Side-chain swaps in a nanobody against ParE

The surface that this nanobody covered on ParE, a plasmid stabilization system protein from Verrucomicrobiae, combined a loop of charged and hydrophobic residues with a nonpolar patch formed by strands and a helix. All structures and binding changes described here were computed, and none was checked by experiment.

Target sequence: MPAKIYPAARERILEVWDYTEKKWGEQQADAYVRELVSEIETVSAQRHRWRPVLDEALKGVYFFRHRHHYVFFRELTKRRLGVISVLHEKMDLPARLREDAGRE

Starting nanobody: QVQLQESGGGLVQPGGSLRLSCAASGFIVYDYKMSWVRQAPGEGREWVSTISAGTDNTYYADSVKGRFTIARDNVKNTLYLLMDSLKSDDTAVYYCARIAKNGFQADYWGQGTQVTVSS

Folding the sequences together gives this model.
């Protein structure tokens, strides 16, 4: 099933596209975002790659890494992923994730 | 140097009980949020339980709530997981983890101890 992309995650993906486009152009930005979305679909079938977020306020949140970004998601009750955030590895991950998880 | 060493795993029948221990050195267990995480073959890592730093607030995954108890002994500097009413689904390697002060991830893990629940 295609992943559900929650509002905060959609904004984060747009930020990734904008940053990549400014540095390397539109074609590279499109390619990277397509690659990221494809990886989300691949990981949804690869439970051994799921790492739990170890924060009690974020029960049931998992993540995986794609290049320099962390993708944070929940398993939905319909065996489908809900992507709640995409954060660059150099961001303040706990603060940004809690902010984004509040916008589910 | 920080080290975590799990022990107490083993083979047990359904309905049985085990106590896991995590002996810590190089830091004071009371000062850190500590977690148990488990991994069954072919599965991702599953958070099991957490105890807060500086208090005795405890948290449990829904799958183990009411059956497992996380505790620590500050004199022995040791974290415990008391597991009751074990089921075949509890079969996994159990890891002790120290949670980074500002993170959602462990900064140190133990090597794990195997728990096998089979009839």
């Amino acid at each position: 099933m295609p992943a559900k992309i929650y509002p905060a995650a959609r904004e984060r993906i747009l930020e990734v596209w904008d940053y990549t486009e400014k540095k390397w152009g539109e074609q590279q930005a499109d390619a990277y975002v397509r690659e990221l979305v494809s990886e989300i679909e691949t990981v949804s079938a690869q439970r051994h790659r799921w790492r739990p977020v170890l924060d009690e306020a974020l029960k049931g949140v998992y993540f995986f890494r794609h290049r320099h970004h962390y993708v944070f998601f929940r398993e939905l009750t319909k065996r489908r992923l809900g992507v709640i955030s995409v954060l660059h590895e150099k961001m303040d991950l706990p603060a940004r994730l809690r902010e984004d998880a509040g916008r589910e | 140097q920080v080290q975590l060493q799990e022990s107490g795993g083993g083979l047990v029948q359904p309905g049985g009980s085990l106590r896991l221990s995590c002996a810590a050195s190089g830091f004071i267990v009371y000062d850190y949020k500590m977690s148990w995480v488990r991994q069954a073959p072919g599965e991702g890592r599953e958070w099991v339980s957490t105890i807060s730093a500086g208090t005795d607030n405890t948290y449990y995954a829904d799958s183990v709530k009411g059956r497992f108890t996380i505790a620590r002994d500050n004199v022995k500097n040791t974290l415990y997981l008391l597991m009751d009413s074990l089921k075949s689904d509890d079969t996994a390697v159990y890891y002790c983890a120290r949670i980074a002060k500002n993170g959602f991830q462990a900064d140190y893990w133990g090597q794990g101890t195997q728990v096998t629940v089979s009839s």

Residues are numbered sequentially along each chain, not by an antibody scheme. In the starting model, binder V37, W47, I99 and W109 gathered around target L54 in the loop, while F104 in the binder's CDR3 reached the nonpolar patch. Each candidate carried one swap and was compared with the working design, the best design up to that point.

It seemed from the prediction that the Y59R variant bound ParE far less strongly than the starting design. In CDR2, Y59 had rested against target E56. Arginine might have been expected to pair with that acid, but no reliable pose emerged, so charge alone was a poor guide.

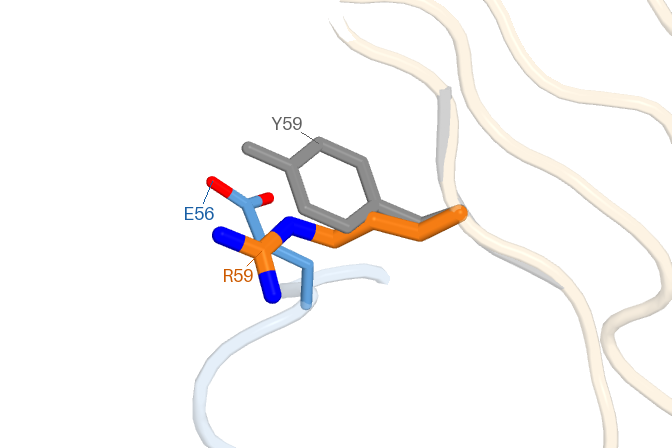
Y59R laid onto the earlier pose, with the old side chain gray, the new one orange and target E56 blue. In every panel, a dashed line is a polar contact in that particular model; a bond that most other predictions lack is treated as absent in the text.

Relative to the working design, F104N made the nanobody a far poorer predicted binder. F104 had touched target V53, F63, F72, L93 and P94, and its backbone had hydrogen-bonded to that of L54. The candidate could not be placed with confidence, plausibly because a small polar amide could not cover so much nonpolar surface.

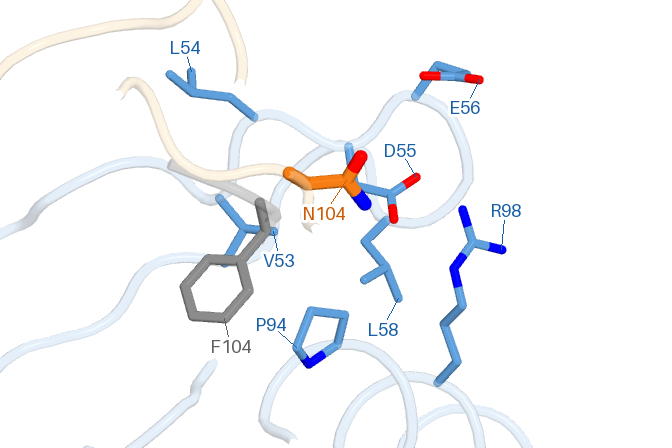
F104N laid onto the earlier pose, near target V53, L54 and P94.

F104Y likely disfavored complex formation, and by a large computed margin. Tyrosine kept the ring and added only a hydroxyl, yet the pose became uncertain. One reading is that the nonpolar patch offered that hydroxyl neither room nor a partner.

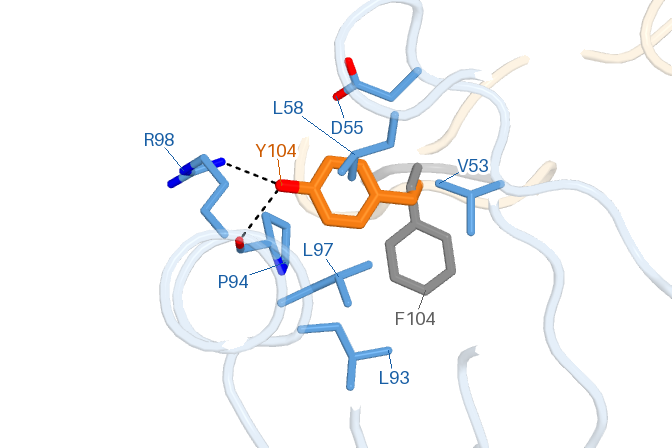
F104Y among target V53, L58, L93, P94 and L97.

When it came to I99Y, predicted binding got worse. In CDR3, I99 had been one of the side chains surrounding target L54. The model found no dependable arrangement with tyrosine, whose larger ring may have crowded this cluster.

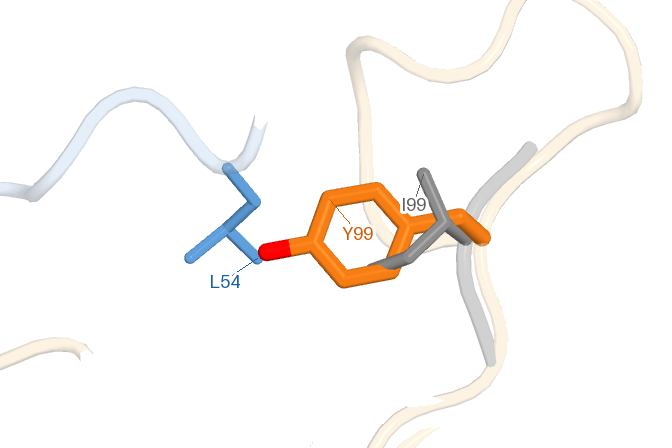
I99Y laid onto the earlier pose, beside target L54.

The Y59N variant appeared in the model to bind about as strongly as the working design. Asparagine lay against target E56 as tyrosine had, suggesting that this contact did not need an aromatic ring. With no gain, Y59 stayed.

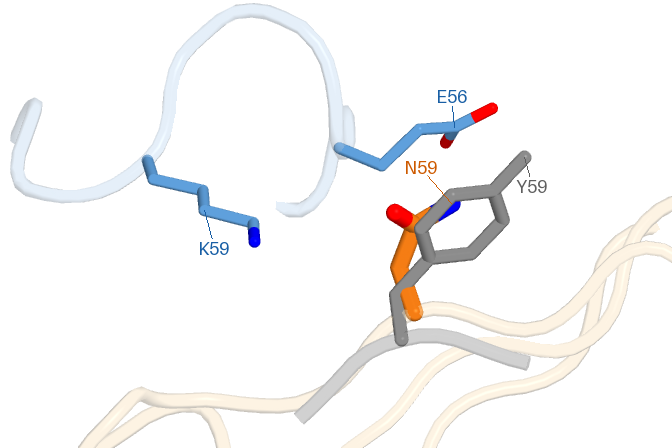
Y59N with target E56 and K59.

Compared with the working design, F104E gave a much poorer predicted binder. The ring's broad contact gave way to an unsettled pose. Stripping water from a carboxylate is costly, which probably made glutamate a poor match for the nonpolar patch.

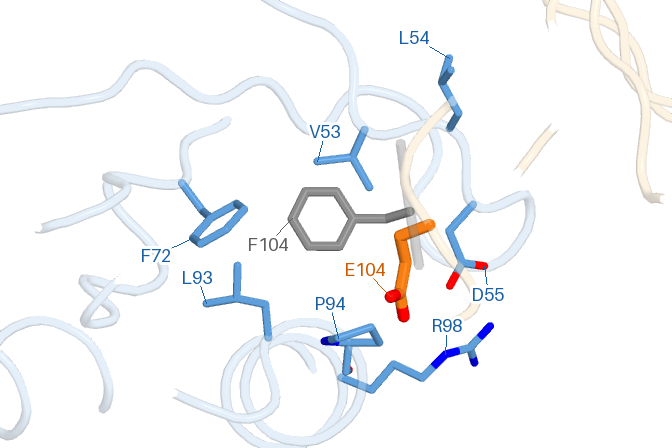
F104E laid onto the earlier pose, near target V53, F72, L93 and P94.

S52H was predicted to favor complex formation. The CDR2 serine had made no consistent contact with the target, whereas histidine formed a hydrogen bond to target E56. The longer side chain apparently brought a donor within reach of the acid. This candidate became the working design.

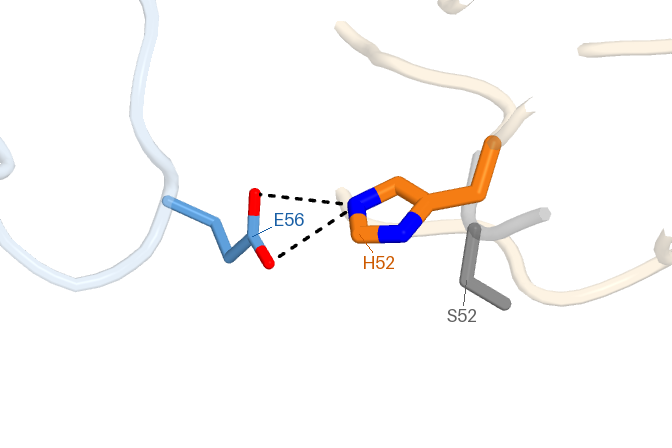
S52H beside target E56.

As for I99E, computed binding got worse. Glutamate traded the isoleucine's contact with target L54 for a salt bridge to target R51, and the nanobody sat in a different pose. The new ion pair presumably did not make up for disturbing the hydrophobic fit.

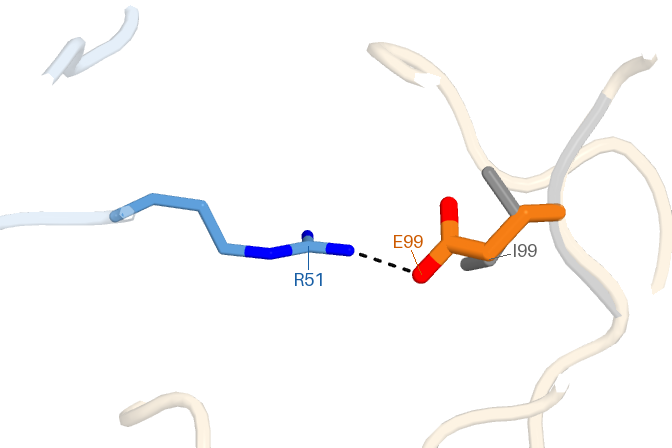
I99E with target R51, the old binder laid onto the new pose.

The A106V variant seemed, by calculation, to bind far less strongly than the working design. This CDR3 alanine had only grazed target L54, and with valine no convincing pose was found. A light contact need not mean spare room, and the branched side chain may have been too bulky.

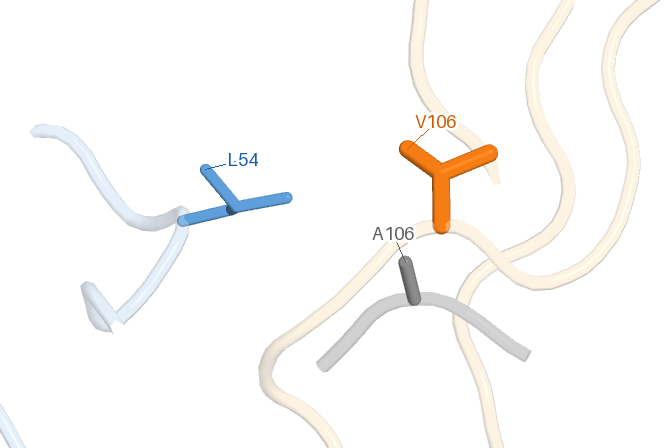
A106V next to target L54.

Relative to the working design, which now carried H52, a repeat of F104Y produced a far poorer predicted binder. Phenylalanine's fit against the patch was again replaced by an uncertain pose. The added hydrogen bond in CDR2 evidently did not offset the cost of the hydroxyl.

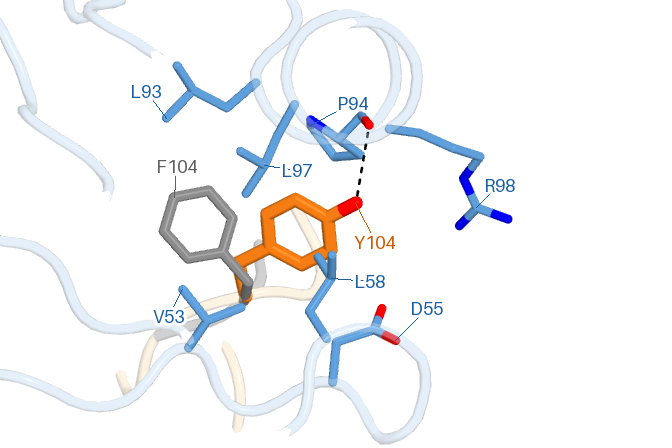
F104Y in the H52 design, among target V53, L58, L93, P94 and L97.

F104W likely left complex formation about unchanged, according to the model. Tryptophan kept the phenylalanine's contacts, including the backbone hydrogen bond to target L54, and also reached target Y70. The site thus seemed to accept a larger, mostly nonpolar ring without rewarding it, and F104 was retained.

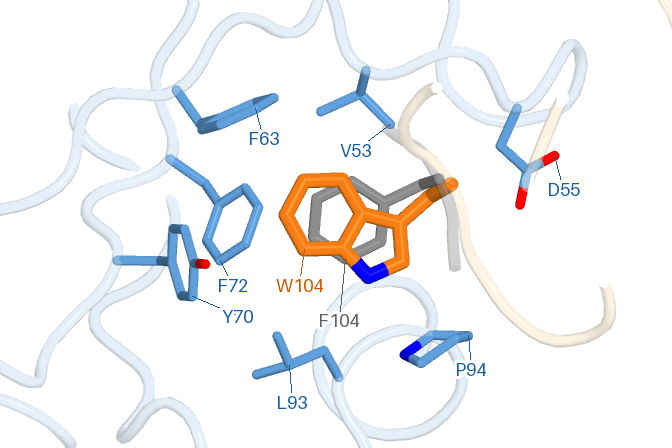
F104W with target V53, F63, Y70, F72, L93 and P94.

With N102W, predicted binding got worse. This CDR3 asparagine had merely brushed target P94, and tryptophan did no more despite its size. The contacts did not explain the loss.

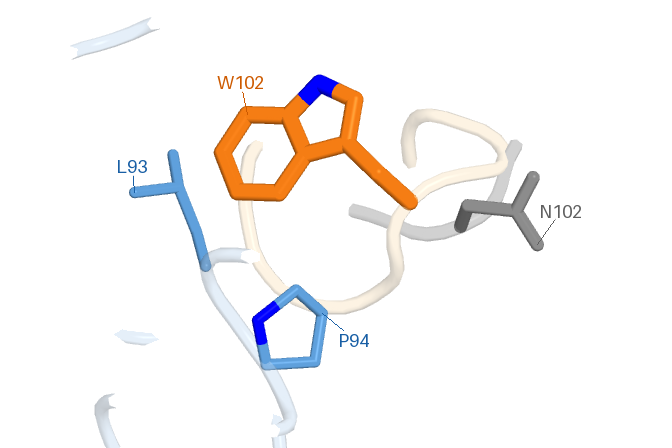
N102W near target L93 and P94.

It seemed from the model that the Q105M variant bound more strongly than the working design. In CDR3, glutamine had leaned on target F63 alone, while methionine touched F63, Y70, F72 and L93. A flexible nonpolar chain probably suited this aromatic patch better than an amide. Binder F104 also exchanged its contact with target F63 for one with L97, and binder K33 gained a hydrogen bond to the backbone of target L54. The swap was carried forward alongside S52H.

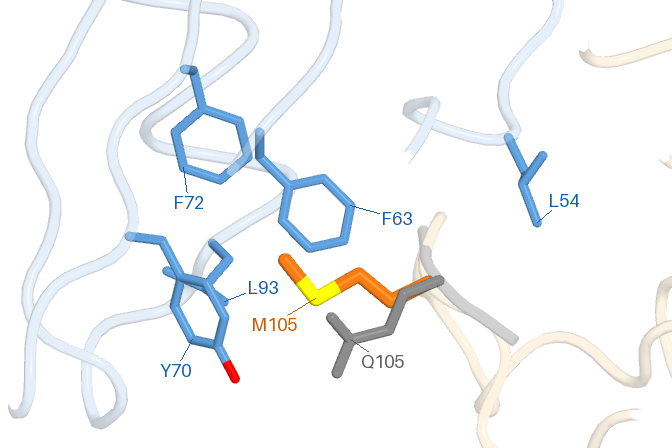
Q105M among target F63, Y70, F72 and L93.

Against that working design, I99V made the nanobody a better predicted binder. Valine, one carbon smaller, still touched target L54. Nearby, binder S35 came into contact with L54, and binder V37 shifted from L54 to target P52. Trimming the side chain may have let the target loop settle more comfortably. V99 joined the working design.

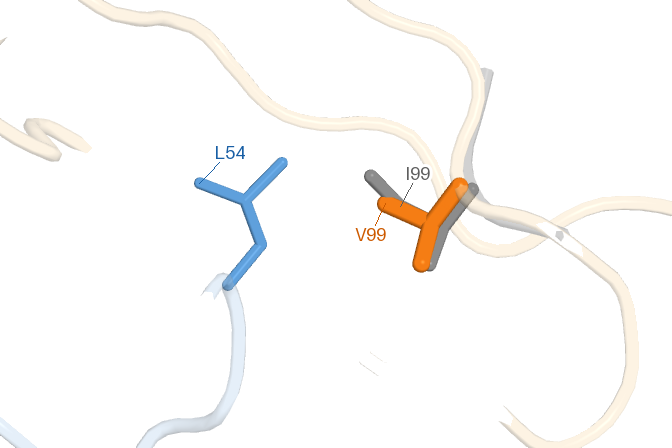
I99V beside target L54.

A97L was expected from the calculation to disfavor complex formation. At the base of CDR3, leucine pressed against target L54, which alanine had scarcely reached, and binder N102 gained contact with target P94. However, binder S35 lost L54, and binder G44 and R45 lost their backbone hydrogen bonds to target R47 and W50, respectively. The extra bulk may have pried the framework away from the target.

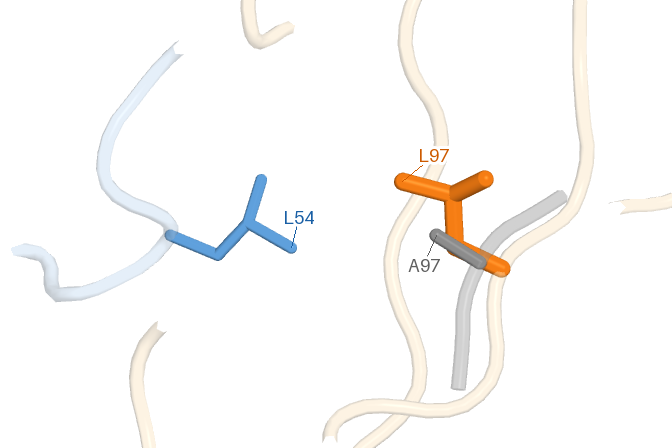
A97L next to target L54.

When it came to Y59H, computed binding stayed about where it was. Histidine kept the contact with target E56 and added a hydrogen bond to it. That bond may have been worth little because binder H52 already engaged the same acid. The working design kept Y59.

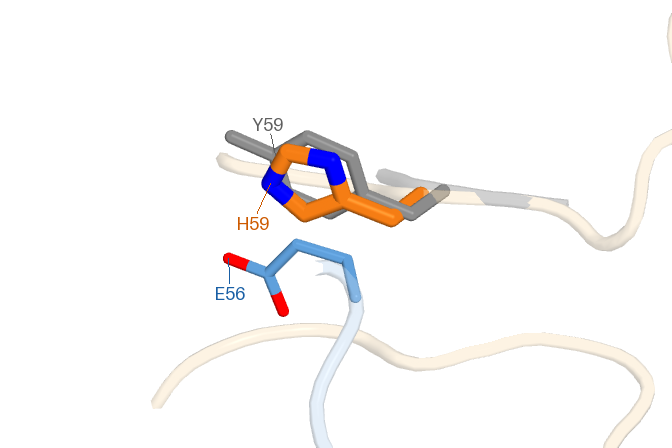
Y59H beside target E56.

The S35R variant appeared in the prediction to bind far less strongly than the working design. The small CDR1 serine had sat against target L54, and the arginine candidate had no trustworthy pose. A long, charged side chain probably could not fit into the space around that leucine.

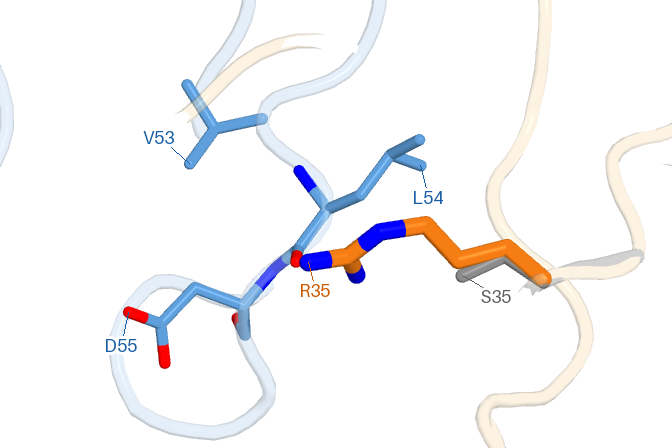
S35R laid onto the earlier pose, near target V53, L54 and D55.

Relative to the working design, M105F yielded a poorer predicted binder. Phenylalanine touched the same target residues as methionine, while binder K33 gained a salt bridge to target E56 and binder N102 gained contact with target P94. Binder F104, however, no longer packed against target L54. The rigid ring may have displaced its neighbor where methionine could adapt, and M105 stayed.

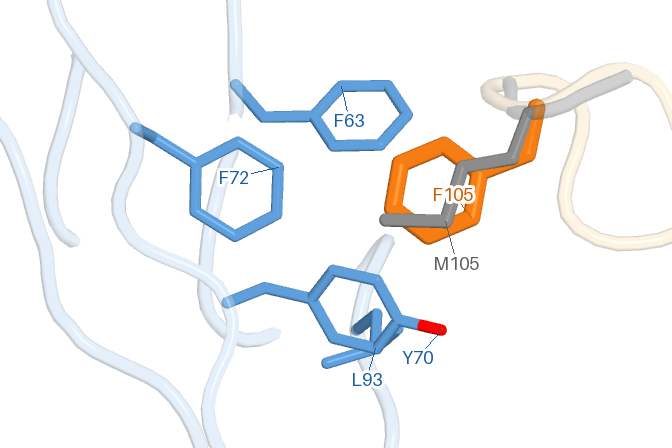
M105F among target F63, Y70, F72 and L93.

The best design overall combined S52H, Q105M and I99V. It was predicted to bind far better than the start, with a confidently modelled interface.

Final nanobody: QVQLQESGGGLVQPGGSLRLSCAASGFIVYDYKMSWVRQAPGEGREWVSTIHAGTDNTYYADSVKGRFTIARDNVKNTLYLLMDSLKSDDTAVYYCARVAKNGFMADYWGQGTQVTVSS

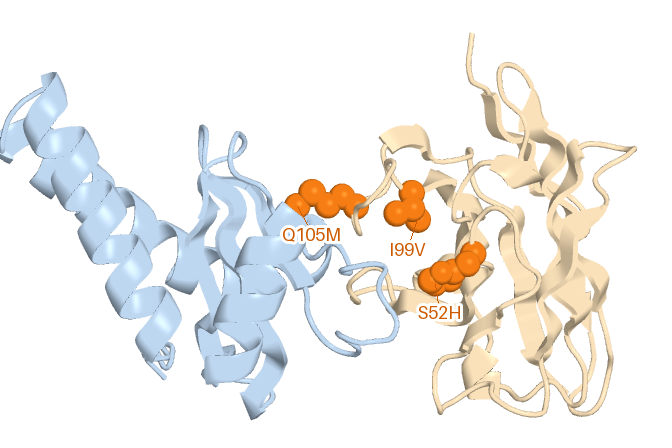
The final complex, with ParE pale blue, the nanobody pale orange and the side chains of H52, V99 and M105 as orange spheres.

For this target, the predictions favor a large, mostly nonpolar ring at binder position 104, either phenylalanine or tryptophan, beside a flexible methionine at 105. Together these cover the patch around target F63, Y70, F72 and L93. Around target L54, they favor compact side chains: binder S35, A97, V99 and A106, alongside framework W47. At the polar edges, they favor histidine at 52 to reach target E56, while 59 accepts tyrosine, asparagine or histidine. The final model also has salt bridges from binder E43 and D62 to target R47 and K59, and backbone hydrogen bonds from binder G44 and R45, though none of those positions was varied.

The predictions argue against an amide, hydroxyl or acid at 104, arginine at 35 or 59, tryptophan at 102 and phenylalanine at 105. They also discourage added bulk or charge around target L54, even when it brings a new contact.